Substitutions in a minibinder against a cysteine hydrolase

The target is a cysteine hydrolase from an Anaerolineales bacterium.

Target sequence: MGQNKALLVLDTQVNMFDDEFHVYDGDRVLEVIGSLAKKARSSGSEVIYVRNNGGSGEPDEPGTPGWEIHSRIRPQEEDVIFDKSSPDAFEGTELQSYLDTQGVQQLIVVGMQTEMCVAKTCKKAVALGHKVTLVADGHTTFDWEEMTAVDAITQHNAELSKLADIKPATEVEF

Starting binder sequence: MSDEFKEKLVPAIKRQEPGKTEEEVREKVFSLESIDEMAEYLKEVEKRSPDPDDFENFLFQYRSEPEARKLWYKLQQ

A model of the two together, with the target as the first chain:
Amino acid sequence: MGQNKALLVLDTQVNMFDDEFHVYDGDRVLEVIGSLAKKARSSGSEVIYVRNNGGSGEPDEPGTPGWEIHSRIRPQEEDVIFDKSSPDAFEGTELQSYLDTQGVQQLIVVGMQTEMCVAKTCKKAVALGHKVTLVADGHTTFDWEEMTAVDAITQHNAELSKLADIKPATEVEF
Amino acid sequence: MSDEFKEKLVPAIKRQEPGKTEEEVREKVFSLESIDEMAEYLKEVEKRSPDPDDFENFLFQYRSEPEARKLWYKLQQ
Repeated sequence: MGQNKALLVLDTQVNMFDDEFHVYDGDRVLEVIGSLAKKARSSGSEVIYVRNNGGSGEPDEPGTPGWEIHSRIRPQEEDVIFDKSSPDAFEGTELQSYLDTQGVQQLIVVGMQTEMCVAKTCKKAVALGHKVTLVADGHTTFDWEEMTAVDAITQHNAELSKLADIKPATEVEF
Repeated sequence: MSDEFKEKLVPAIKRQEPGKTEEEVREKVFSLESIDEMAEYLKEVEKRSPDPDDFENFLFQYRSEPEARKLWYKLQQ
């Protein structure tokens, strides 16, 4: 068996796909994530979901429809889910201990938001000693007046290439 | 920067400045007018902070607010 790899799916929850205010290119990103999850499972690699718990009244409040992982990438029975409240998926979760127990050394990262949970989790994973591949076309964020989604994706793919491998989904292997 | 958002910042900063009273923190926070001024102040507080990730967690909690996003981007520079 080669390197132990896992697909890490960040915060891809229903609230991010609201009809009025949704992430940039969300349907394409869901397709990429779904395809990679299928590839990971077929190779015997872990598929790990991280779900953000928002506060009371927030779109991602636990127990609300918006909090659920999007149905197009619904976790399978053997997949694992960690709930977090920080942009760093390792903070306050058992993610690190799970990766250690499973012998996972490399993370293939997808999800959202590019400039927040994706960036912070990638940086933390590298600092903890994991090899990280960020899927260049597998993460997204919202368009904001402060920064468009396209700019955020482009900037973070460039910036994170200093510490992680940046690969299009088509080049990702498990 | 709105007074409403400044009110949210005061307790977040107070947690990182145990040697100051809440009123001292409030006075400082309300004396700052621009995102740039606030970002510089928060960077200085982070250098002394017992939990430097706490400000990021606070800004993340309020990420739907334009001011929180602007501070987020400034603190990453």

All structures here, and all judgments of whether binding rises, falls or holds, come from computation rather than measurement.

1. The first design combines S64R, R69H and W72Y. The binder's loop residue Ser64 has no steady contact. In helix 5, Arg69 meets target Trp144 and Glu146, while Trp72 touches target Pro87, Glu115, Met116 and Lys120. Predicted affinity rises, and this design becomes the template, the best so far and the basis for further substitutions. Arg64 hydrogen-bonds to target Asn15, His69 to Glu115, Trp144 and Glu146, and Tyr72 still rests on Pro87 and Met116. The added hydrogen bonds may explain the gain.

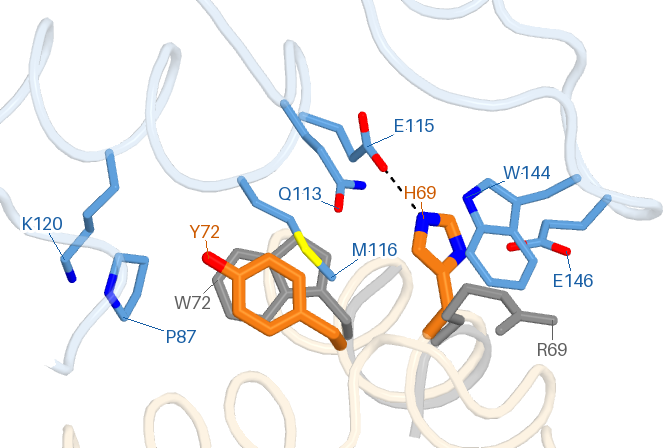
R69H and W72Y near target Pro87, Glu115, Met116, Trp144 and Glu146, with old side chains gray, new ones orange and target residues blue. These views use one predicted model apiece and draw its polar contacts as dashes; the text counts only contacts that most of the models share.

2. F60N replaces a helix 4 ring lying against target Asn52, Ser86, Pro87, Met116 and Cys117, and P66F replaces a helix 5 proline touching target Trp144. The predicted effect is strongly negative. No reliable bound arrangement emerges, so contacts cannot show which substitution is responsible. The template is kept.

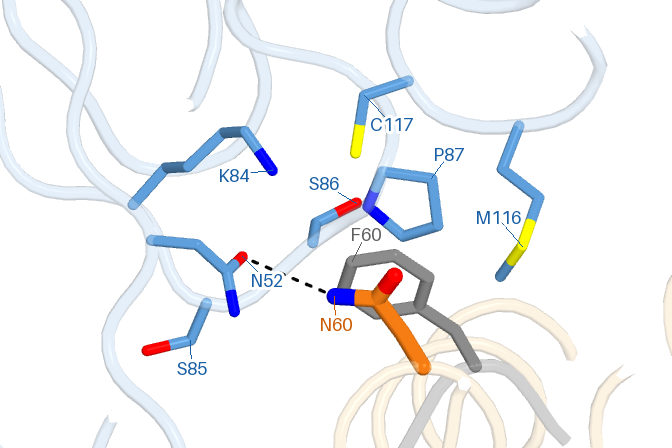
F60N beside target Asn52, Ser86, Pro87, Met116 and Cys117.

3. R64G removes the side chain that meets target Asn15 and Pro59, while P66Y changes the proline against target Trp144. Predicted affinity falls sharply, again without a trustworthy model of the complex. Both substitutions allow more backbone freedom, which might unsettle the loop leading into helix 5.

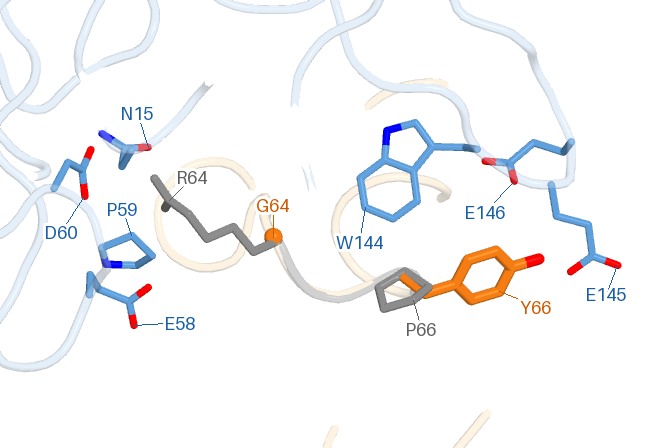
R64G and P66Y near target Asn15, Pro59 and Trp144.

4. R64S and H69R restore two starting residues, replacing the arginine at target Asn15 and the histidine bonded to target Glu115, Trp144 and Glu146. This design is expected to be a weaker binder. Ser64 hydrogen-bonds to target Glu58 instead, and Arg69 merely lies against Trp144. Since Tyr72 remains, the template evidently benefits from Arg64, His69 or both.

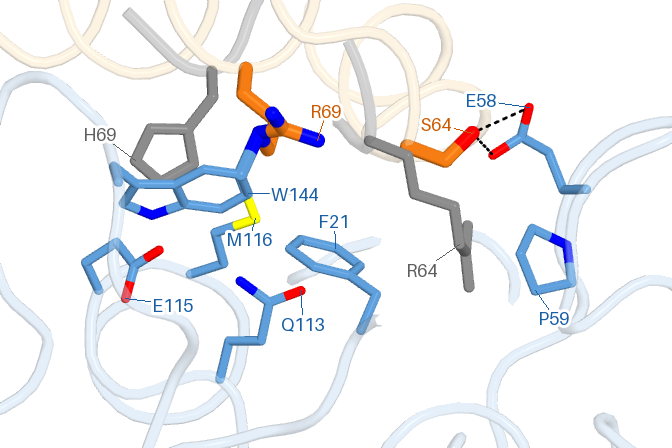
H69R and R64S near target Glu58, Pro59, Glu115 and Trp144.

5. P66Y and H69D alter two binder residues that touch target Trp144, the histidine also bonding to Glu115 and Glu146. Predicted binding is greatly reduced. Both new side chains still reach Trp144, but Asp69 lacks the histidine's hydrogen bonds and brings negative charge close to Glu115. Repulsion probably contributes, as may the loss of proline.

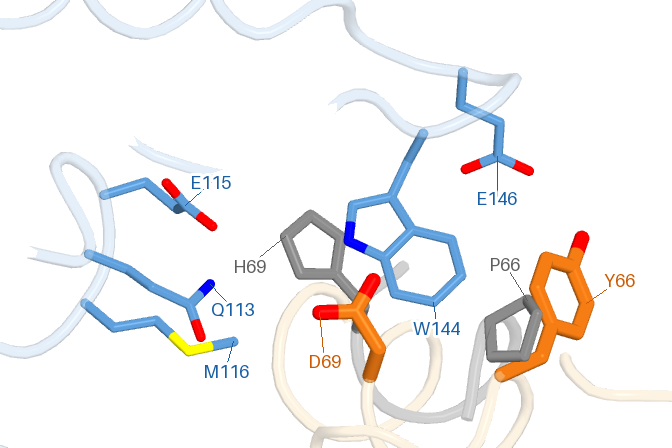
H69D and P66Y near target Glu115, Trp144 and Glu146.

6. F60N now accompanies Q61N in helix 4. The binder's Phe60 lies among target Asn52, Ser86, Pro87, Met116 and Cys117, whereas Gln61 has no lasting partner. The pair is expected to enhance affinity, and this design becomes the template. Asn60 hydrogen-bonds to target Asn52 and the Ser85 backbone, Asn61 makes a backbone hydrogen bond with target Gly55, and the binder's Arg63 gains a salt bridge to target Asp11. A small amide seems to suit these polar groups. The result also points to P66F as the likelier problem in design 2.

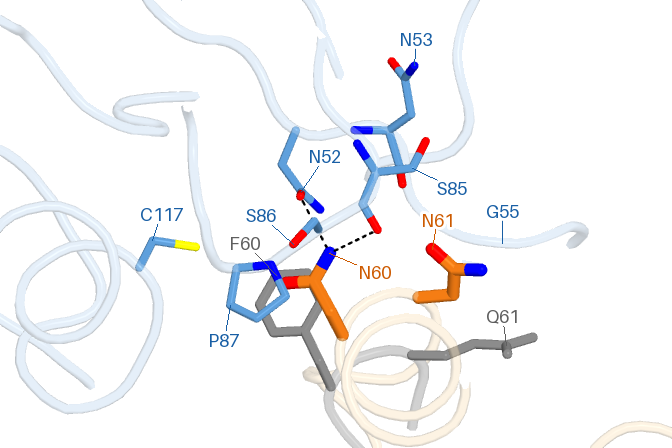
F60N and Q61N beside target Asn52, Gly55, Ser85, Ser86 and Pro87.

7. In helix 4, D53H replaces an acid near target Glu91, and N57T replaces an amide hydrogen-bonded to target Ser86 and Glu91. Predicted binding is essentially unchanged, so the template stays. His53 rests against Glu91, and Thr57 touches target Ser85 without the former hydrogen bonds. Relief of repulsion may offset those losses, or neither position may matter much.

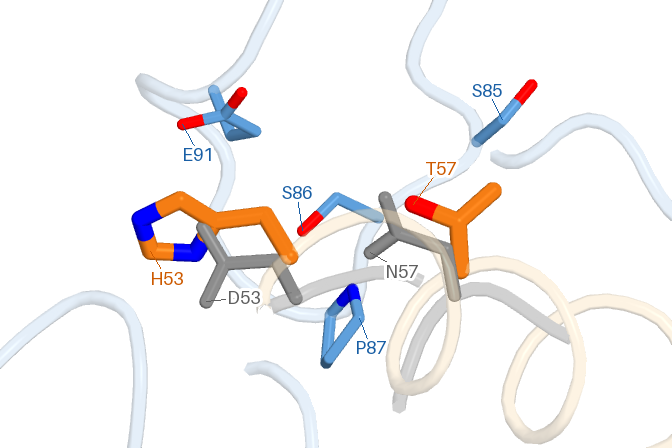
N57T and D53H near target Ser85, Ser86 and Glu91.

8. This design combines E56F, Y62R and H69L. The binder's Glu56 pairs with target Lys120, Tyr62 lies against Glu58, and His69 bonds to Glu115, Trp144 and Glu146. A large fall in affinity is predicted, and the binder cannot be placed with confidence. Phenylalanine and leucine cannot make the polar interactions of the residues they replace, which is a plausible cause.

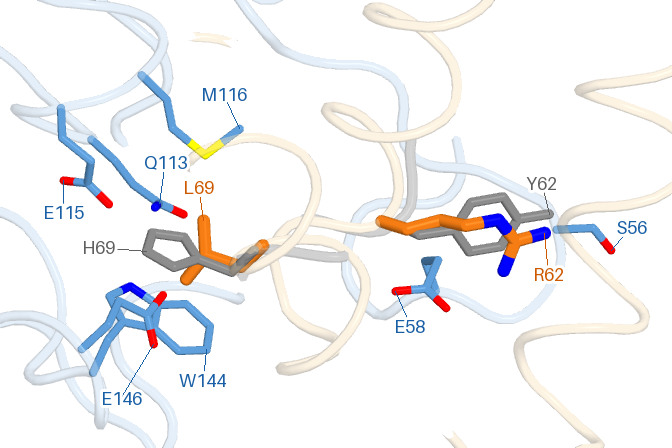
H69L and Y62R, laid onto the earlier design's pose, near target Glu58, Glu115, Trp144 and Glu146.

9. N60L, N61S and H69Y change the binder residues bonded, respectively, to target Asn52 and Ser85, to Gly55, and to Glu115, Trp144 and Glu146. The design is expected to be a much weaker binder. Leu60 touches only target Met116, and Ser61 has no steady contact. Tyr69 hydrogen-bonds to target Gln113 and Glu115, but this apparently cannot make up for the bonds lost across the three positions.

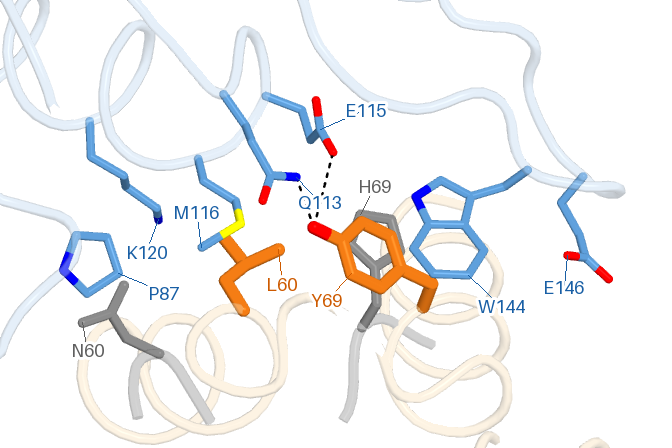
H69Y and N60L near target Pro87, Gln113, Glu115, Met116 and Trp144.

10. Q16N alters a helix 1 residue with no regular target contact, and E65R reverses a loop charge lying beside target Glu58. The predicted effect is positive, making this the new template. Arg65 forms a salt bridge with Glu58, and the neighboring Arg64 adds a hydrogen bond to the backbone of target Phe21. Asn16 stays out of contact, so exchanging repulsion for attraction is the likelier explanation, although it is not tested alone.

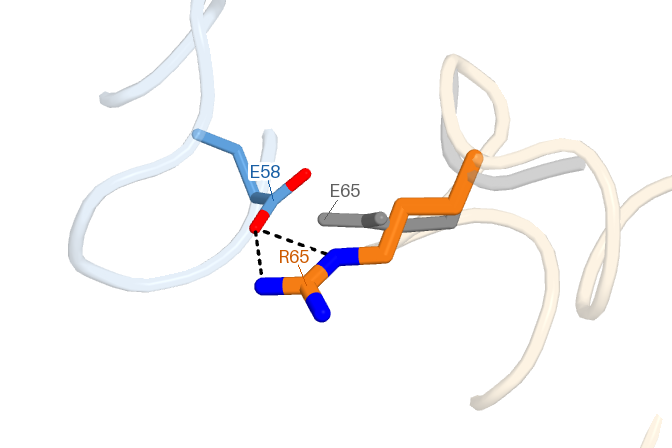
E65R beside target Glu58.

11. R63E and R65S replace two binder loop arginines, the first paired with target Asp11 and Asp60 and close to Lys84, the second paired with Glu58. Predicted affinity is about the same, and the template is retained. Glu63 sits near both aspartates but hydrogen-bonds to target Asn52 and, through its backbone, to Gln113. Ser65 only grazes target Trp144. The new bonds may compensate, but the contacts do not fully explain why losing the salt bridges costs so little.

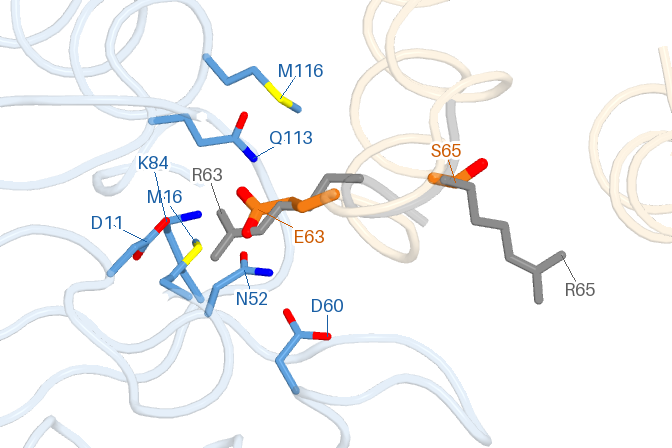
R63E and R65S, with target Asp11, Asn52, Asp60, Lys84 and Gln113.

12. R63K and R65L revisit the same arginines, which pair with target Asp11, Asp60 and Glu58. These substitutions are expected to reduce affinity. Lys63 keeps the Asp11 salt bridge but loses Asp60 and Asn52, Leu65 hardly reaches Glu58, and the binder's Arg64 loses its bond to target Phe21. Given design 11, lost charge pairs alone are an unlikely explanation; the absence of replacement hydrogen bonds may matter.

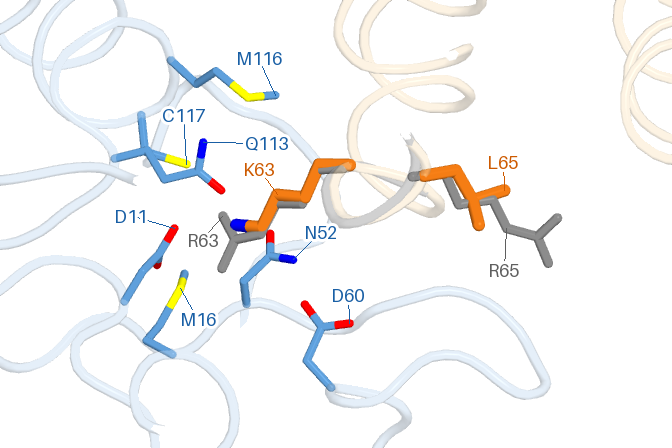
R63K and R65L, with target Asp11, Asn52, Asp60 and Met116.

13. E56Q, R65K and P66G change the binder's partners for target Lys120 and Pro87, for Glu58, and for Trp144. Predicted affinity drops steeply. Lys65 preserves the Glu58 salt bridge, but Gln56 and Gly66 only brush their former neighbors. The missing charge at 56 and the flexibility of glycine at 66 are both reasonable suspects.

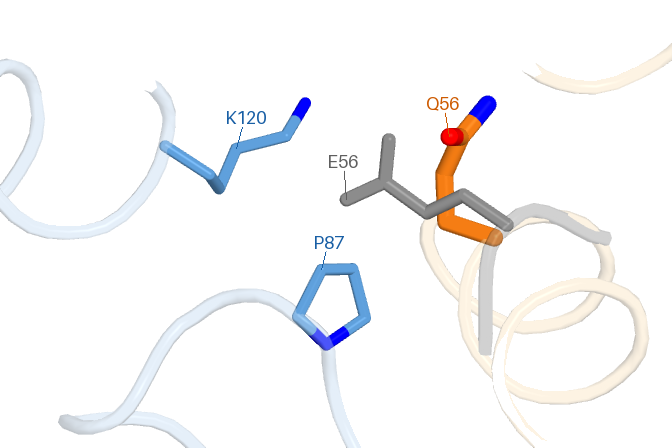
E56Q beside target Pro87 and Lys120.

14. N60R replaces the binder amide bonded to target Asn52 and Ser85, and Y62F removes the hydroxyl from a ring resting on target Glu58. The predicted effect is negative and large. Phe62 keeps its contact, but Arg60 loses the hydrogen bonds and brings positive charge near target Lys84. The binder's Arg63 also loses its salt bridge to target Asp11, suggesting that a long cation at 60 disturbs the surrounding site.

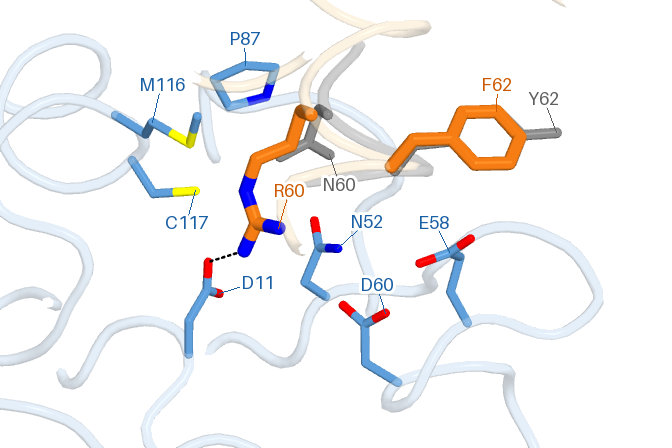
N60R and Y62F near target Asp11, Asn52, Glu58 and Pro87.

15. In helix 5, K70R changes a lysine paired with target Glu145, and Y73R changes a ring against target Glu146 and Met147. Predicted binding is reduced. Arg70 pairs with Glu146, while Arg73 pairs with target Glu115 and hydrogen-bonds to Thr141 and the Phe142 and Met147 backbones. The binder's His69, however, loses its bond to Glu146. The arginines may compete with it for the same acids, so added contacts need not mean a gain.

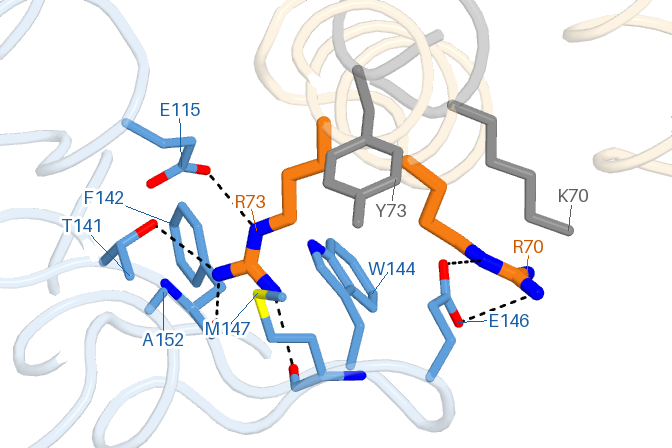
Y73R and K70R near target Glu115, Thr141, Phe142, Glu146 and Met147.

16. E56D and R65K preserve the charges of the binder residues paired with target Lys120 and Glu58. The predicted effect is neutral, and the template stands. Both salt bridges survive, although Asp56 no longer rests on target Pro87. Side-chain length seems secondary here, and the tolerance of Lys65 implicates E56Q or P66G in design 13.

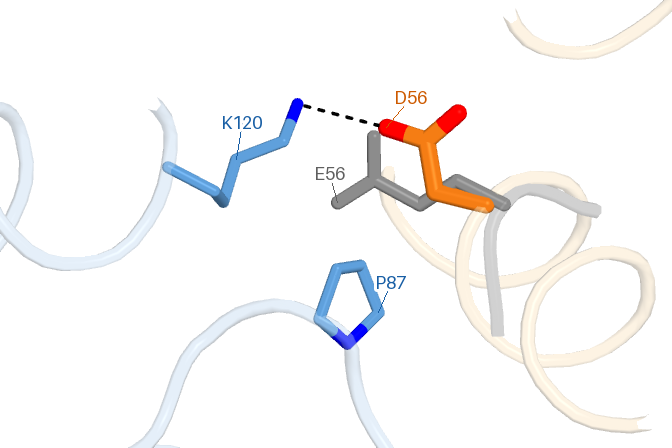
E56D beside target Pro87 and Lys120.

17. R63F, H69R and K70H replace the binder residues engaging target Asp11 and Asp60, the Glu115, Trp144 and Glu146 cluster, and Glu145. Predicted affinity falls. Phe63 settles against target Pro87, Met116 and Cys117, His70 hydrogen-bonds to Glu146, and Arg69 touches only Met116. As in design 4, losing the hydrogen bonds of His69 probably contributes.

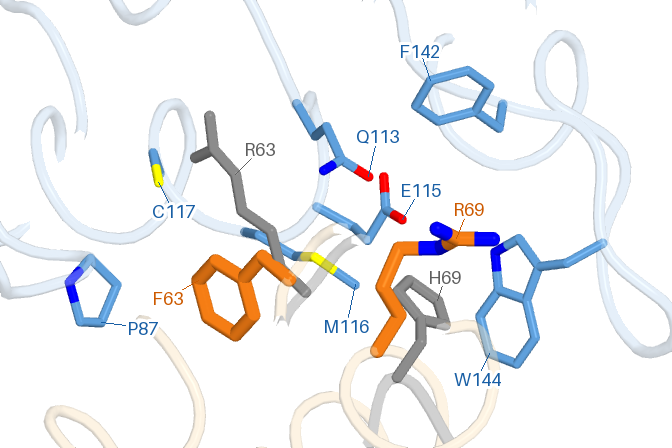
R63F and H69R near target Pro87, Glu115, Met116, Cys117 and Trp144.

Design 10 is the best overall, carrying Q16N, F60N, Q61N, S64R, E65R, R69H and W72Y. It has a confidently modelled interface and is expected to be a much stronger binder than the starting design.

Final binder sequence: MSDEFKEKLVPAIKRNEPGKTEEEVREKVFSLESIDEMAEYLKEVEKRSPDPDDFENFLNNYRRRPEAHKLYYKLQQ

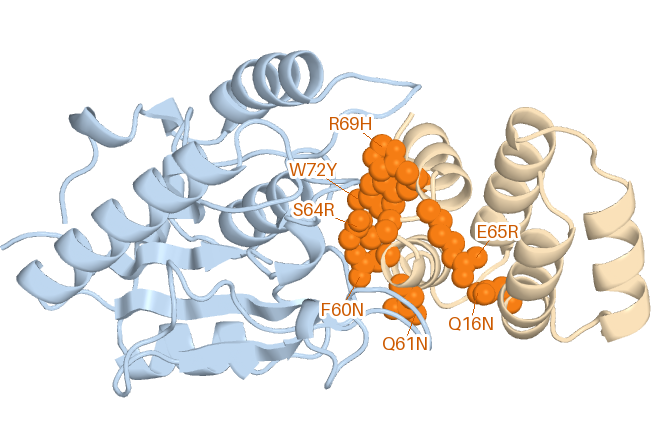
The whole final complex, with the target pale blue, the binder pale orange and side chains that differ from the start as orange spheres.

Against this target, the predictions favor well-placed polar groups along the binder's helix 4, helix 5 and the loop between them. They favor an acid at 56 for target Lys120, asparagines at 60 and 61 for Asn52, Ser85 and Gly55, and arginine at 64 for Asn15 and Phe21. Position 65, facing target Glu58, suits arginine or lysine and tolerates serine, while 63 accepts arginine or, alongside Ser65, glutamate. In helix 5, the preferred residues are proline at 66 against target Trp144, histidine at 69 among Glu115, Trp144 and Glu146, lysine at 70 for Glu145, and tyrosines at 72 and 73 against Pro87, Met116 and Met147.

The predictions argue against replacing the binder's Pro66 or His69, removing the charge at 56, placing leucine or arginine at 60, or introducing arginines at both 70 and 73. Because every design combines substitutions, each single-position preference remains an inference.